A tryptophan on a loop marked one edge of the binding site on the target, 2-amino-4-hydroxy-6-hydroxymethyldihydropteridine diphosphokinase, an enzyme of folate synthesis. The starting design against it was a three-helix minibinder of 81 residues. All structures and outcomes here were computed rather than measured, and real binding may differ.

Target sequence: MKLKRKHLAAEAFLSLGSNIEDRLAHLKEALELLEKDQEILLEKISSVYETAPVGYINQHPFLNVVVKITTSLKPFALLEHLQEIERAGGREREIRWGPRTIDLDILLYNNENINLEHLQIPHPRMFERGFVLIPFYEIEPGYQFSDGKSIVQYIEELTNKEGVQKWKSSFGEDE

Starting binder: SYKNLTPEELMKFLAKERDKKRDAIYWAIPGSEDQIKAAQALEEFKALLEDILETGAVELSPEQRKIVELHLKLTKMMLGQ

Co-folded model of the target and the binder:
Amino acid sequence: MKLKRKHLAAEAFLSLGSNIEDRLAHLKEALELLEKDQEILLEKISSVYETAPVGYINQHPFLNVVVKITTSLKPFALLEHLQEIERAGGREREIRWGPRTIDLDILLYNNENINLEHLQIPHPRMFERGFVLIPFYEIEPGYQFSDGKSIVQYIEELTNKEGVQKWKSSFGEDE
Amino acid sequence: SYKNLTPEELMKFLAKERDKKRDAIYWAIPGSEDQIKAAQALEEFKALLEDILETGAVELSPEQRKIVELHLKLTKMMLGQ
């Protein structure tokens, strides 16, 4: 019997966000649920970043992280798993039809380009958002995308800075 | 109209509608037309939740009513209200 090869596992990047208190607790819970999946290995987790509200509406600030994972899940199965975490997330999982407290999004999956009605990879808006690119840069400062651009080039091209700052209470870090 | 839905159908509908509107506002670029449209959709959703709570047209359990109130609270927070 041939052992399942970890090296055939795909590389993916995920964005996690929460703007519903306790924001950090929601992020921690989502990461714990990801870690419990035997088909997911968390390779890198960025610091927690806070985005100041800008633009038309005065939204409550999000806390965001970007994670790098290795997974044996195919893109649709990964998406389904993330959606299950979103539905089960938060401290009130027993409340049927309660509000979602966490956002999990697939940013990249290997070097694949997927453009389906319910799954787009790369995430179509990741290159326009500082709350994605800045944490991504932290964990992958030398990353080059399939179009030949670096993460630094994309950050420099941002037209809206969004006021993204590292948050004081990050995972596994004392201030 | 939500008034023809069973309580369980209404609760499912509201959760899905809030999730859709949350995704739209979350990814909308600040200052863009998409942000304006997403904010307007959130205002309309807020009005729907208020109507549900005010009229009682669908008879919700006390627990279901608390969930609708939570949806309303979080929708107001996303609008900065």

That tryptophan, target W97, lay against M11, K12 and A15 of the binder's first helix. Further along the helix, R22 and D23 formed salt bridges with target D103 and R100 respectively, while Y26 and W27 met target F131. The second helix touched target Y56, and the third ran past target I95, P99, I20 and H60.

## Candidate 1: W27T

The first candidate examined W27T, at the end of the binder's first helix. Predicted binding was greatly diminished. The tryptophan had rested against target D105, H123, R125, R129, F131 and V132, whereas the threonine variant could not be placed reliably on the target. A short, branched side chain probably could not fill the space of the broad indole ring. W27 was kept.

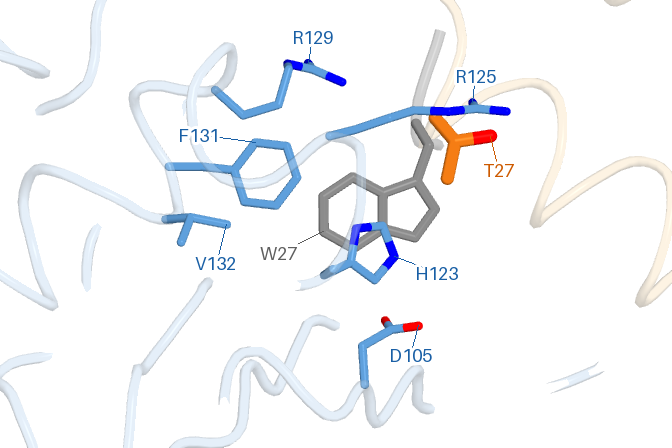
W27T laid onto the earlier design's pose, with the old side chain gray, the new one orange, and target D105, H123, R125, R129, F131 and V132 blue. These views use one predicted model apiece and draw its polar contacts as dashes; the text follows the consensus of the predictions, so the two can differ.

## Candidate 2: P30D

Carrying P30D, the binder was predicted to bind far less readily. P30, in the loop after the first helix, had touched target V54, and with aspartate no trustworthy arrangement of the complex emerged. Losing proline's rigidity or putting a charge beside valine could each have been responsible. The starting design remained the best so far.

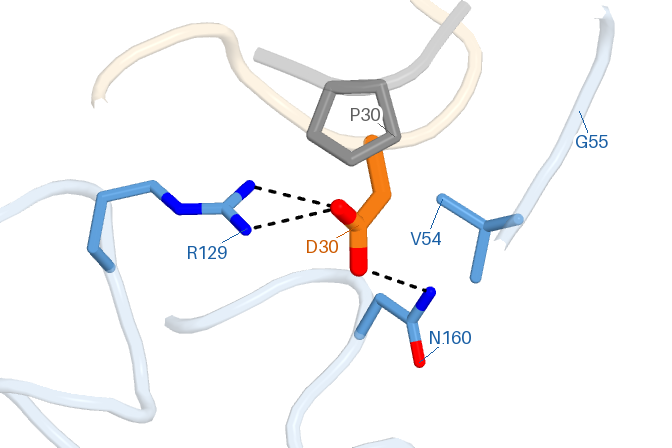
P30D with target V54, G55, R129 and N160.

## Candidate 3: G80N

On this prediction, G80N left binding essentially no different. Glycine, near the binder's C-terminus, had only grazed target N58, and asparagine made fuller contact. Elsewhere, binder E8 gained a salt bridge to target R96, while binder R22 lost contact with target F62. These shifts brought no net benefit, and the replacement was dropped.

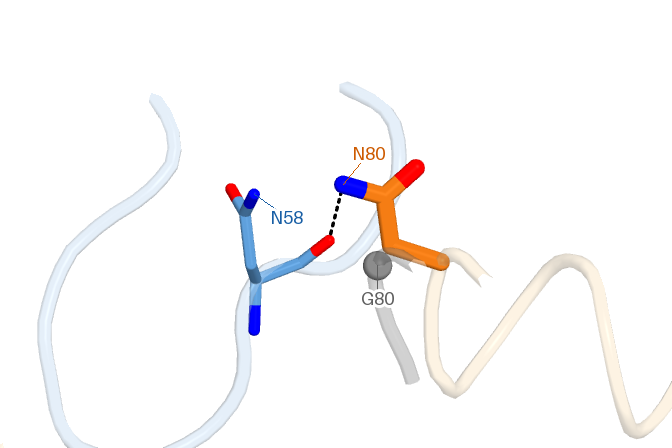
G80N with target N58.

## Candidate 4: L74H

When introduced into the third helix, L74H improved predicted binding. Histidine lay against target I20 and P99, just as leucine had, and binder M77 gained contact with I20. The flat, more polar ring may have suited this loop surface better, although such similar contacts explained little. This candidate became the best design so far.

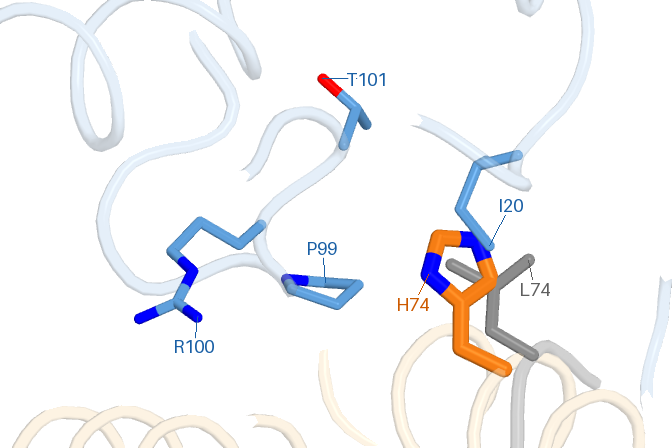
L74H with target I20, P99, R100 and T101.

## Candidate 5: Q35N

Within the second helix, Q35N did not appreciably alter computed affinity. Glutamine had touched target Y56 and I57 and hydrogen-bonded to the Y56 backbone. Asparagine, one carbon shorter, only brushed target Y56 and Q59, and binder I25 also parted from I57. Those contacts apparently contributed little. Q35 stayed.

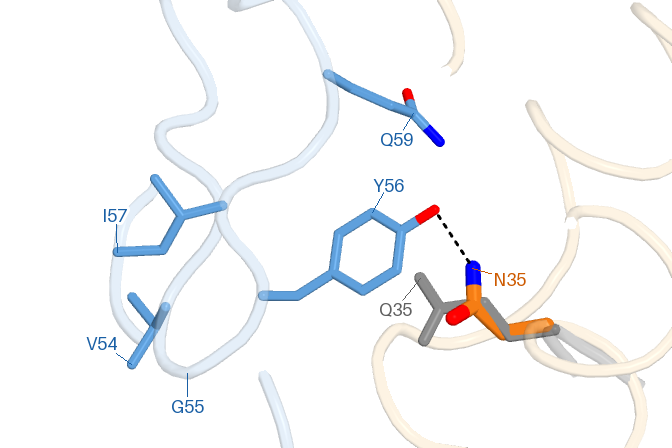
Q35N with target V54, G55, Y56, I57 and Q59.

## Candidate 6: K12F and M77Y

Here K12F and M77Y were examined together, and modelled binding was largely unaffected. In the first helix, phenylalanine leaned on target W97 as lysine had. In the third, tyrosine kept methionine's contacts with target I20 and H60 and added N19, but lost a backbone hydrogen bond with H60. The aromatic pair offered no evident advantage and was not retained.

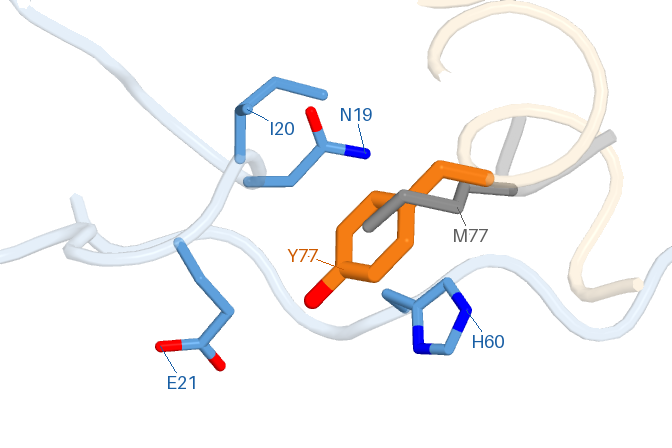
M77Y with target N19, I20, E21 and H60.

## Candidate 7: I25M and Y26K

With I25M and Y26K in its first helix, the binder was expected to bind more readily. Methionine kept isoleucine's contact with target I57. Lysine gave up tyrosine's hydrogen bond to target N64 but still lay along F62, D103 and F131, kept the backbone hydrogen bond to R129, and formed salt bridges with D103 and D105.

Lysine's hydrocarbon stem can rest against aromatic rings while its charged tip reaches acidic groups. That plausibly explained the gain, though neither replacement was tested alone. Both joined L74H in the best design so far.

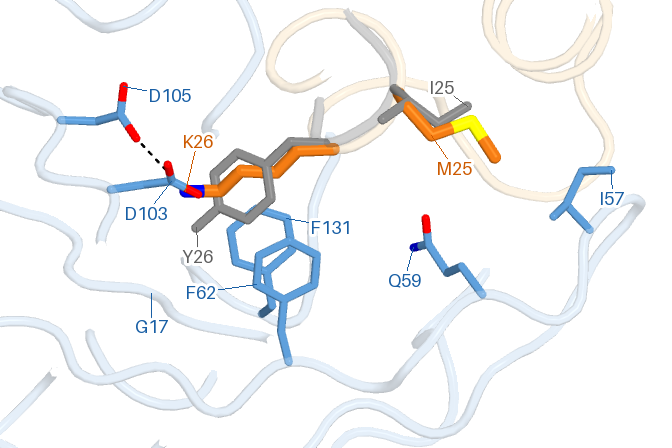
Y26K and I25M with target residues including I57, F62, D103, D105 and F131.

## Candidate 8: K20F

By this prediction, K20F made no real difference to binding. Although position 20 belonged to the first helix, neither lysine nor phenylalanine held any consistent contact with the target. The added ring seemingly had nothing to bury itself against, and K20 was kept.

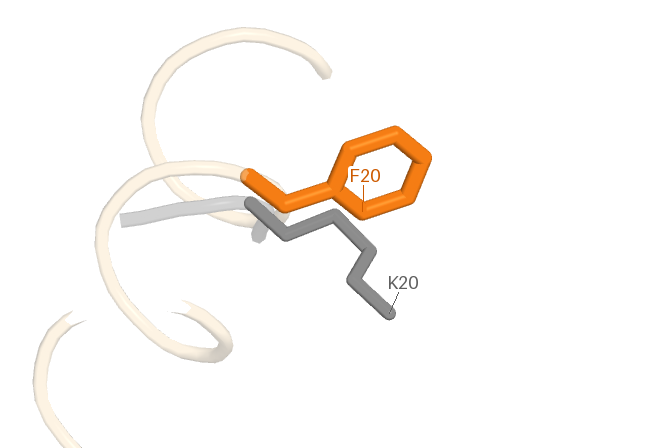
K20F, with no target residue near enough to be drawn.

## Candidate 9: W27L

Once introduced, W27L severely impaired predicted binding. Leucine preserved the backbone hydrogen bonds to target R125 and R129 but lost all of tryptophan's packing, including that with H123, F131 and V132. In the adjoining binder loop, A28 lost its hydrogen bond to target R129 and I29 parted from target E128.

Together with W27T, this suggested that the pocket needed a large, flat side chain, and that hydrophobicity alone was insufficient. W27 again stayed.

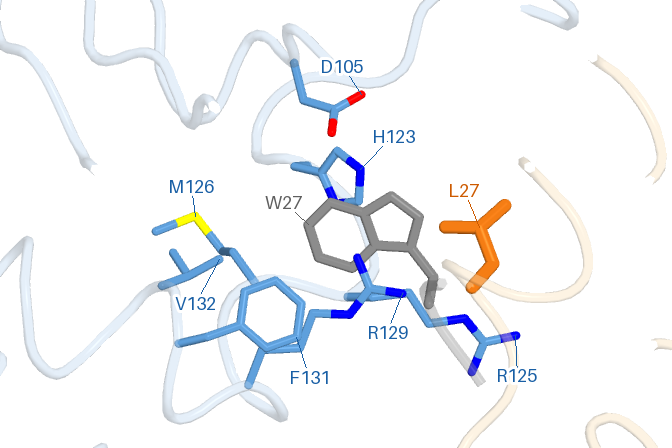
W27L with target D105, H123, R125, M126, R129, F131 and V132.

## Candidate 10: K12I and Q35S

Within the binder, K12I and Q35S together left computed affinity about the same. Isoleucine took over lysine's contact with target W97. Serine lost glutamine's hold on target Y56, while binder I36 and M25 disengaged from target Y56 and I57 respectively. This edge of the site again seemed forgiving. Neither replacement was carried forward.

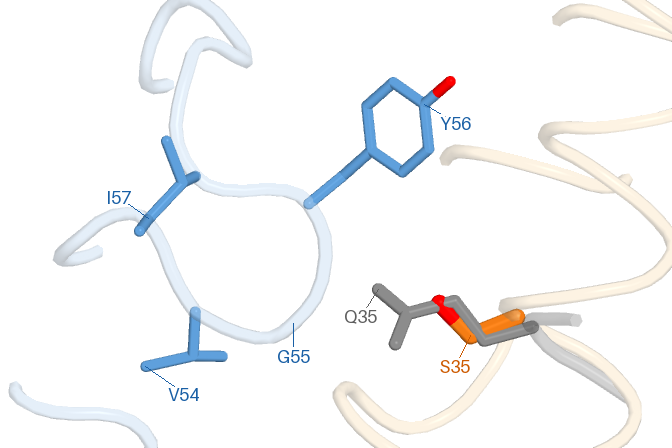
Q35S with target V54, G55, Y56 and I57.

## Candidate 11: R18N

This candidate examined R18N, in the first helix, and predicted binding was enhanced. Like arginine, asparagine touched target P99 and hydrogen-bonded to the R100 backbone. Binder R22 gained its own bond to that backbone, and binder L70 reached target E92. Meanwhile, R22 left target F62, and binder K26 lost its salt bridge with target D103.

A neutral side chain may have eased repulsion near target R100 while preserving the hydrogen bond. R18N was added to the best design so far.

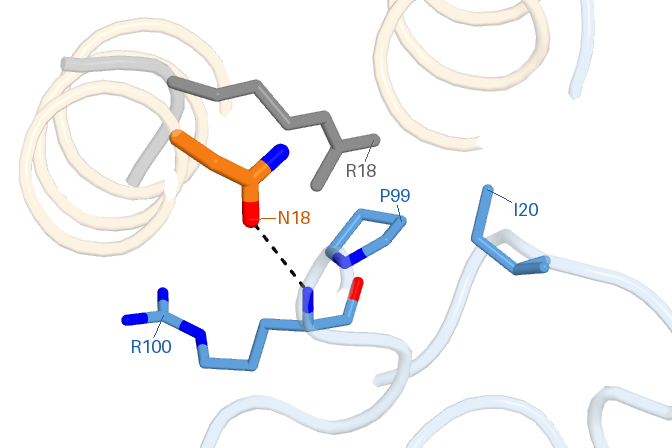
R18N with target I20, P99 and R100.

## Candidate 12: M77Q

Bearing M77Q, the binder was predicted to bind much as before. Glutamine kept methionine's contact with target I20, and also reached E21 and hydrogen-bonded to its backbone. Binder D23 switched its salt bridge from target R100 to R125, and binder R22 lost its bond to the R100 backbone. Gains and losses may have cancelled, and M77 remained.

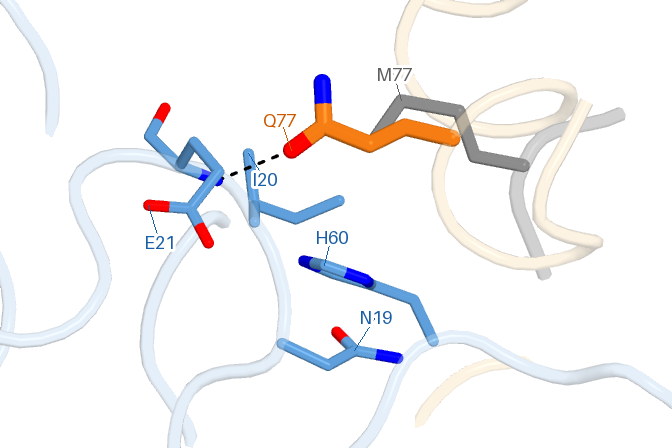
M77Q with target N19, I20, E21 and H60.

## Candidate 13: K26R and G80K

On this prediction, K26R with G80K made binding neither clearly stronger nor weaker. Arginine kept lysine's salt bridge to target D105 and added hydrogen bonds to S15, N64 and the D103 backbone. Binder K80, like glycine, only skimmed the target. Either positive side chain thus seemed acceptable at position 26, but the extra hydrogen bonds brought the pair no net gain, and it was set aside.

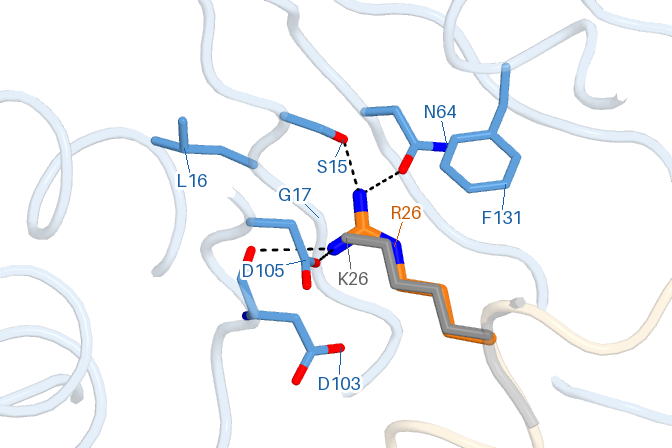
K26R with target residues including S15, N64, D103, D105 and F131.

## Candidate 14: Q35N

When introduced again, now into the updated binder, Q35N had no appreciable effect on predicted binding. Glutamine had been resting on target Y56 and I57 without its earlier hydrogen bond, and asparagine made only glancing contact with them and Q59. This supported a minor role for position 35. The best design so far was unchanged.

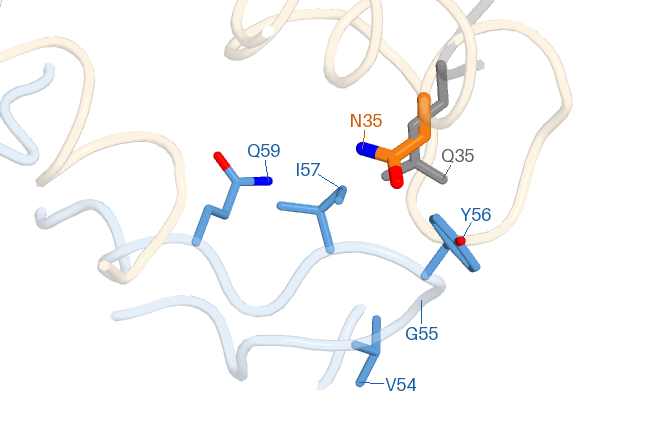
Q35N beside target V54, G55, Y56, I57 and Q59.

## Candidate 15: M78R

Within the third helix, M78R decreased computed affinity. Methionine had scarcely reached target N19 and Q59, and arginine added only faint contact with I57 and R100. Larger changes appeared in the first helix, where N18 lost its hydrogen bond to the target R100 backbone, R22 its bond to target N19, and D23 its salt bridge to R100.

Extra positive charge near R100 may have disturbed this network, even though binder K26 regained its bridge to target D103. M78 was kept.

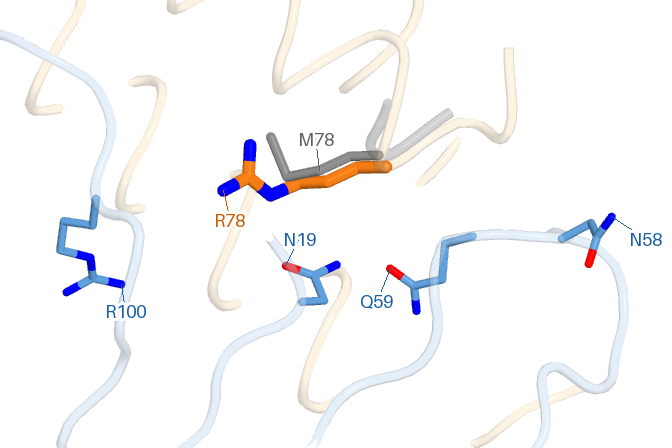
M78R with target N19, N58, Q59 and R100.

## Candidate 16: E8R and R22L

Here E8R and R22L, both in the first helix, were examined, and modelled binding was diminished. Position 8 lost only a marginal contact with target W97. Leucine at 22 lay against target F62, R100 and D103 but could not reproduce arginine's salt bridge to D103 or its hydrogen bonds to N19 and the R100 backbone. Binder D23 also lost its bridge to R100.

The missing polar bonds were the likelier cause, but the two replacements were not tested separately. Both were discarded.

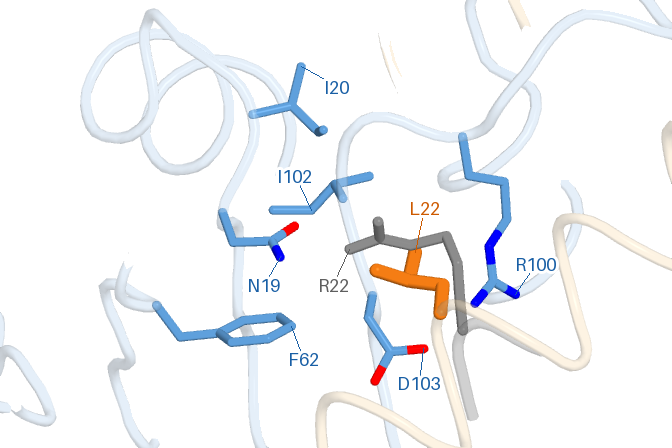
R22L with target N19, I20, F62, R100, I102 and D103.

## Candidate 17: H71Y

With H71Y in its third helix, the binder was expected to bind less readily. Tyrosine matched histidine's hydrogen bond to the target W97 backbone and its contacts with G98 and P99. However, binder N18 came away from P99, and both N18 and R22 lost their bonds to the target R100 backbone. The longer ring may have shifted how this target loop met the first helix, outweighing new contacts with target D103. H71 stayed.

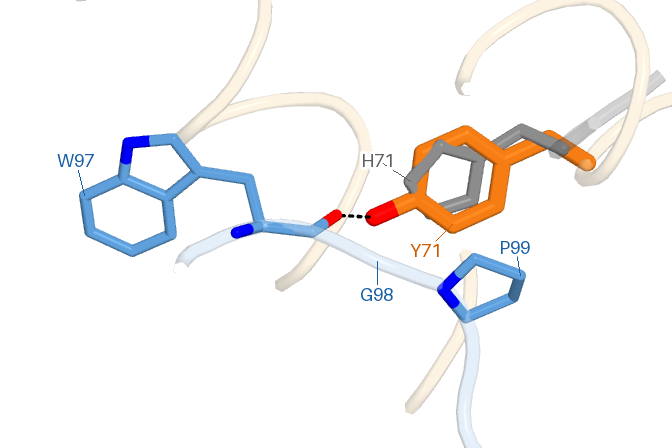
H71Y with target W97, G98 and P99.

## What the predictions favored

The best design overall was candidate 11, which carried R18N, I25M, Y26K and L74H. It was predicted to bind far better than the starting design, and its interface was modelled with confidence.

Final binder: SYKNLTPEELMKFLAKENDKKRDAMKWAIPGSEDQIKAAQALEEFKALLEDILETGAVELSPEQRKIVELHLKHTKMMLGQ

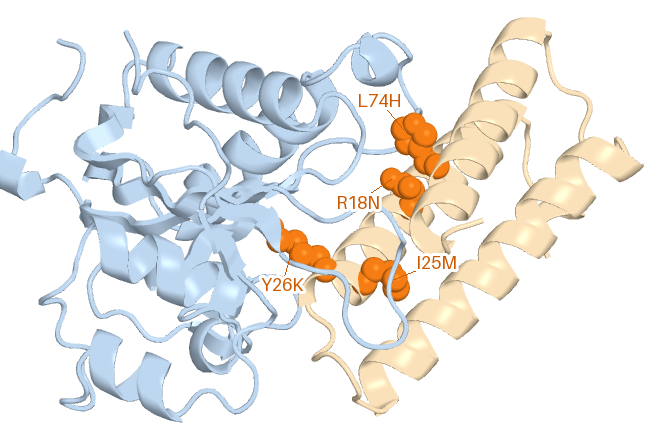
The whole final complex, with the target pale blue, the binder pale orange, and side chains that differ from the start as orange spheres.

The predictions most clearly favored tryptophan at binder position 27, in the pocket around target H123, R129 and F131, and proline at 30 beside target V54. They also favored long, positive side chains at 22 and 26, facing target D103 and D105, although that evidence came from paired replacements, with M25 accompanying K26. Along the target loop from W97 to R100, they preferred neutral asparagine at binder position 18 and histidines at 71 and 74. The replacements tried at 12, 20, 35, 77 and 80 made little difference.

The changes to avoid, on these predictions, were a smaller side chain at 27, aspartate at 30, tyrosine at 71, arginine at 18 or 78 near target R100, and probably a nonpolar residue at 22.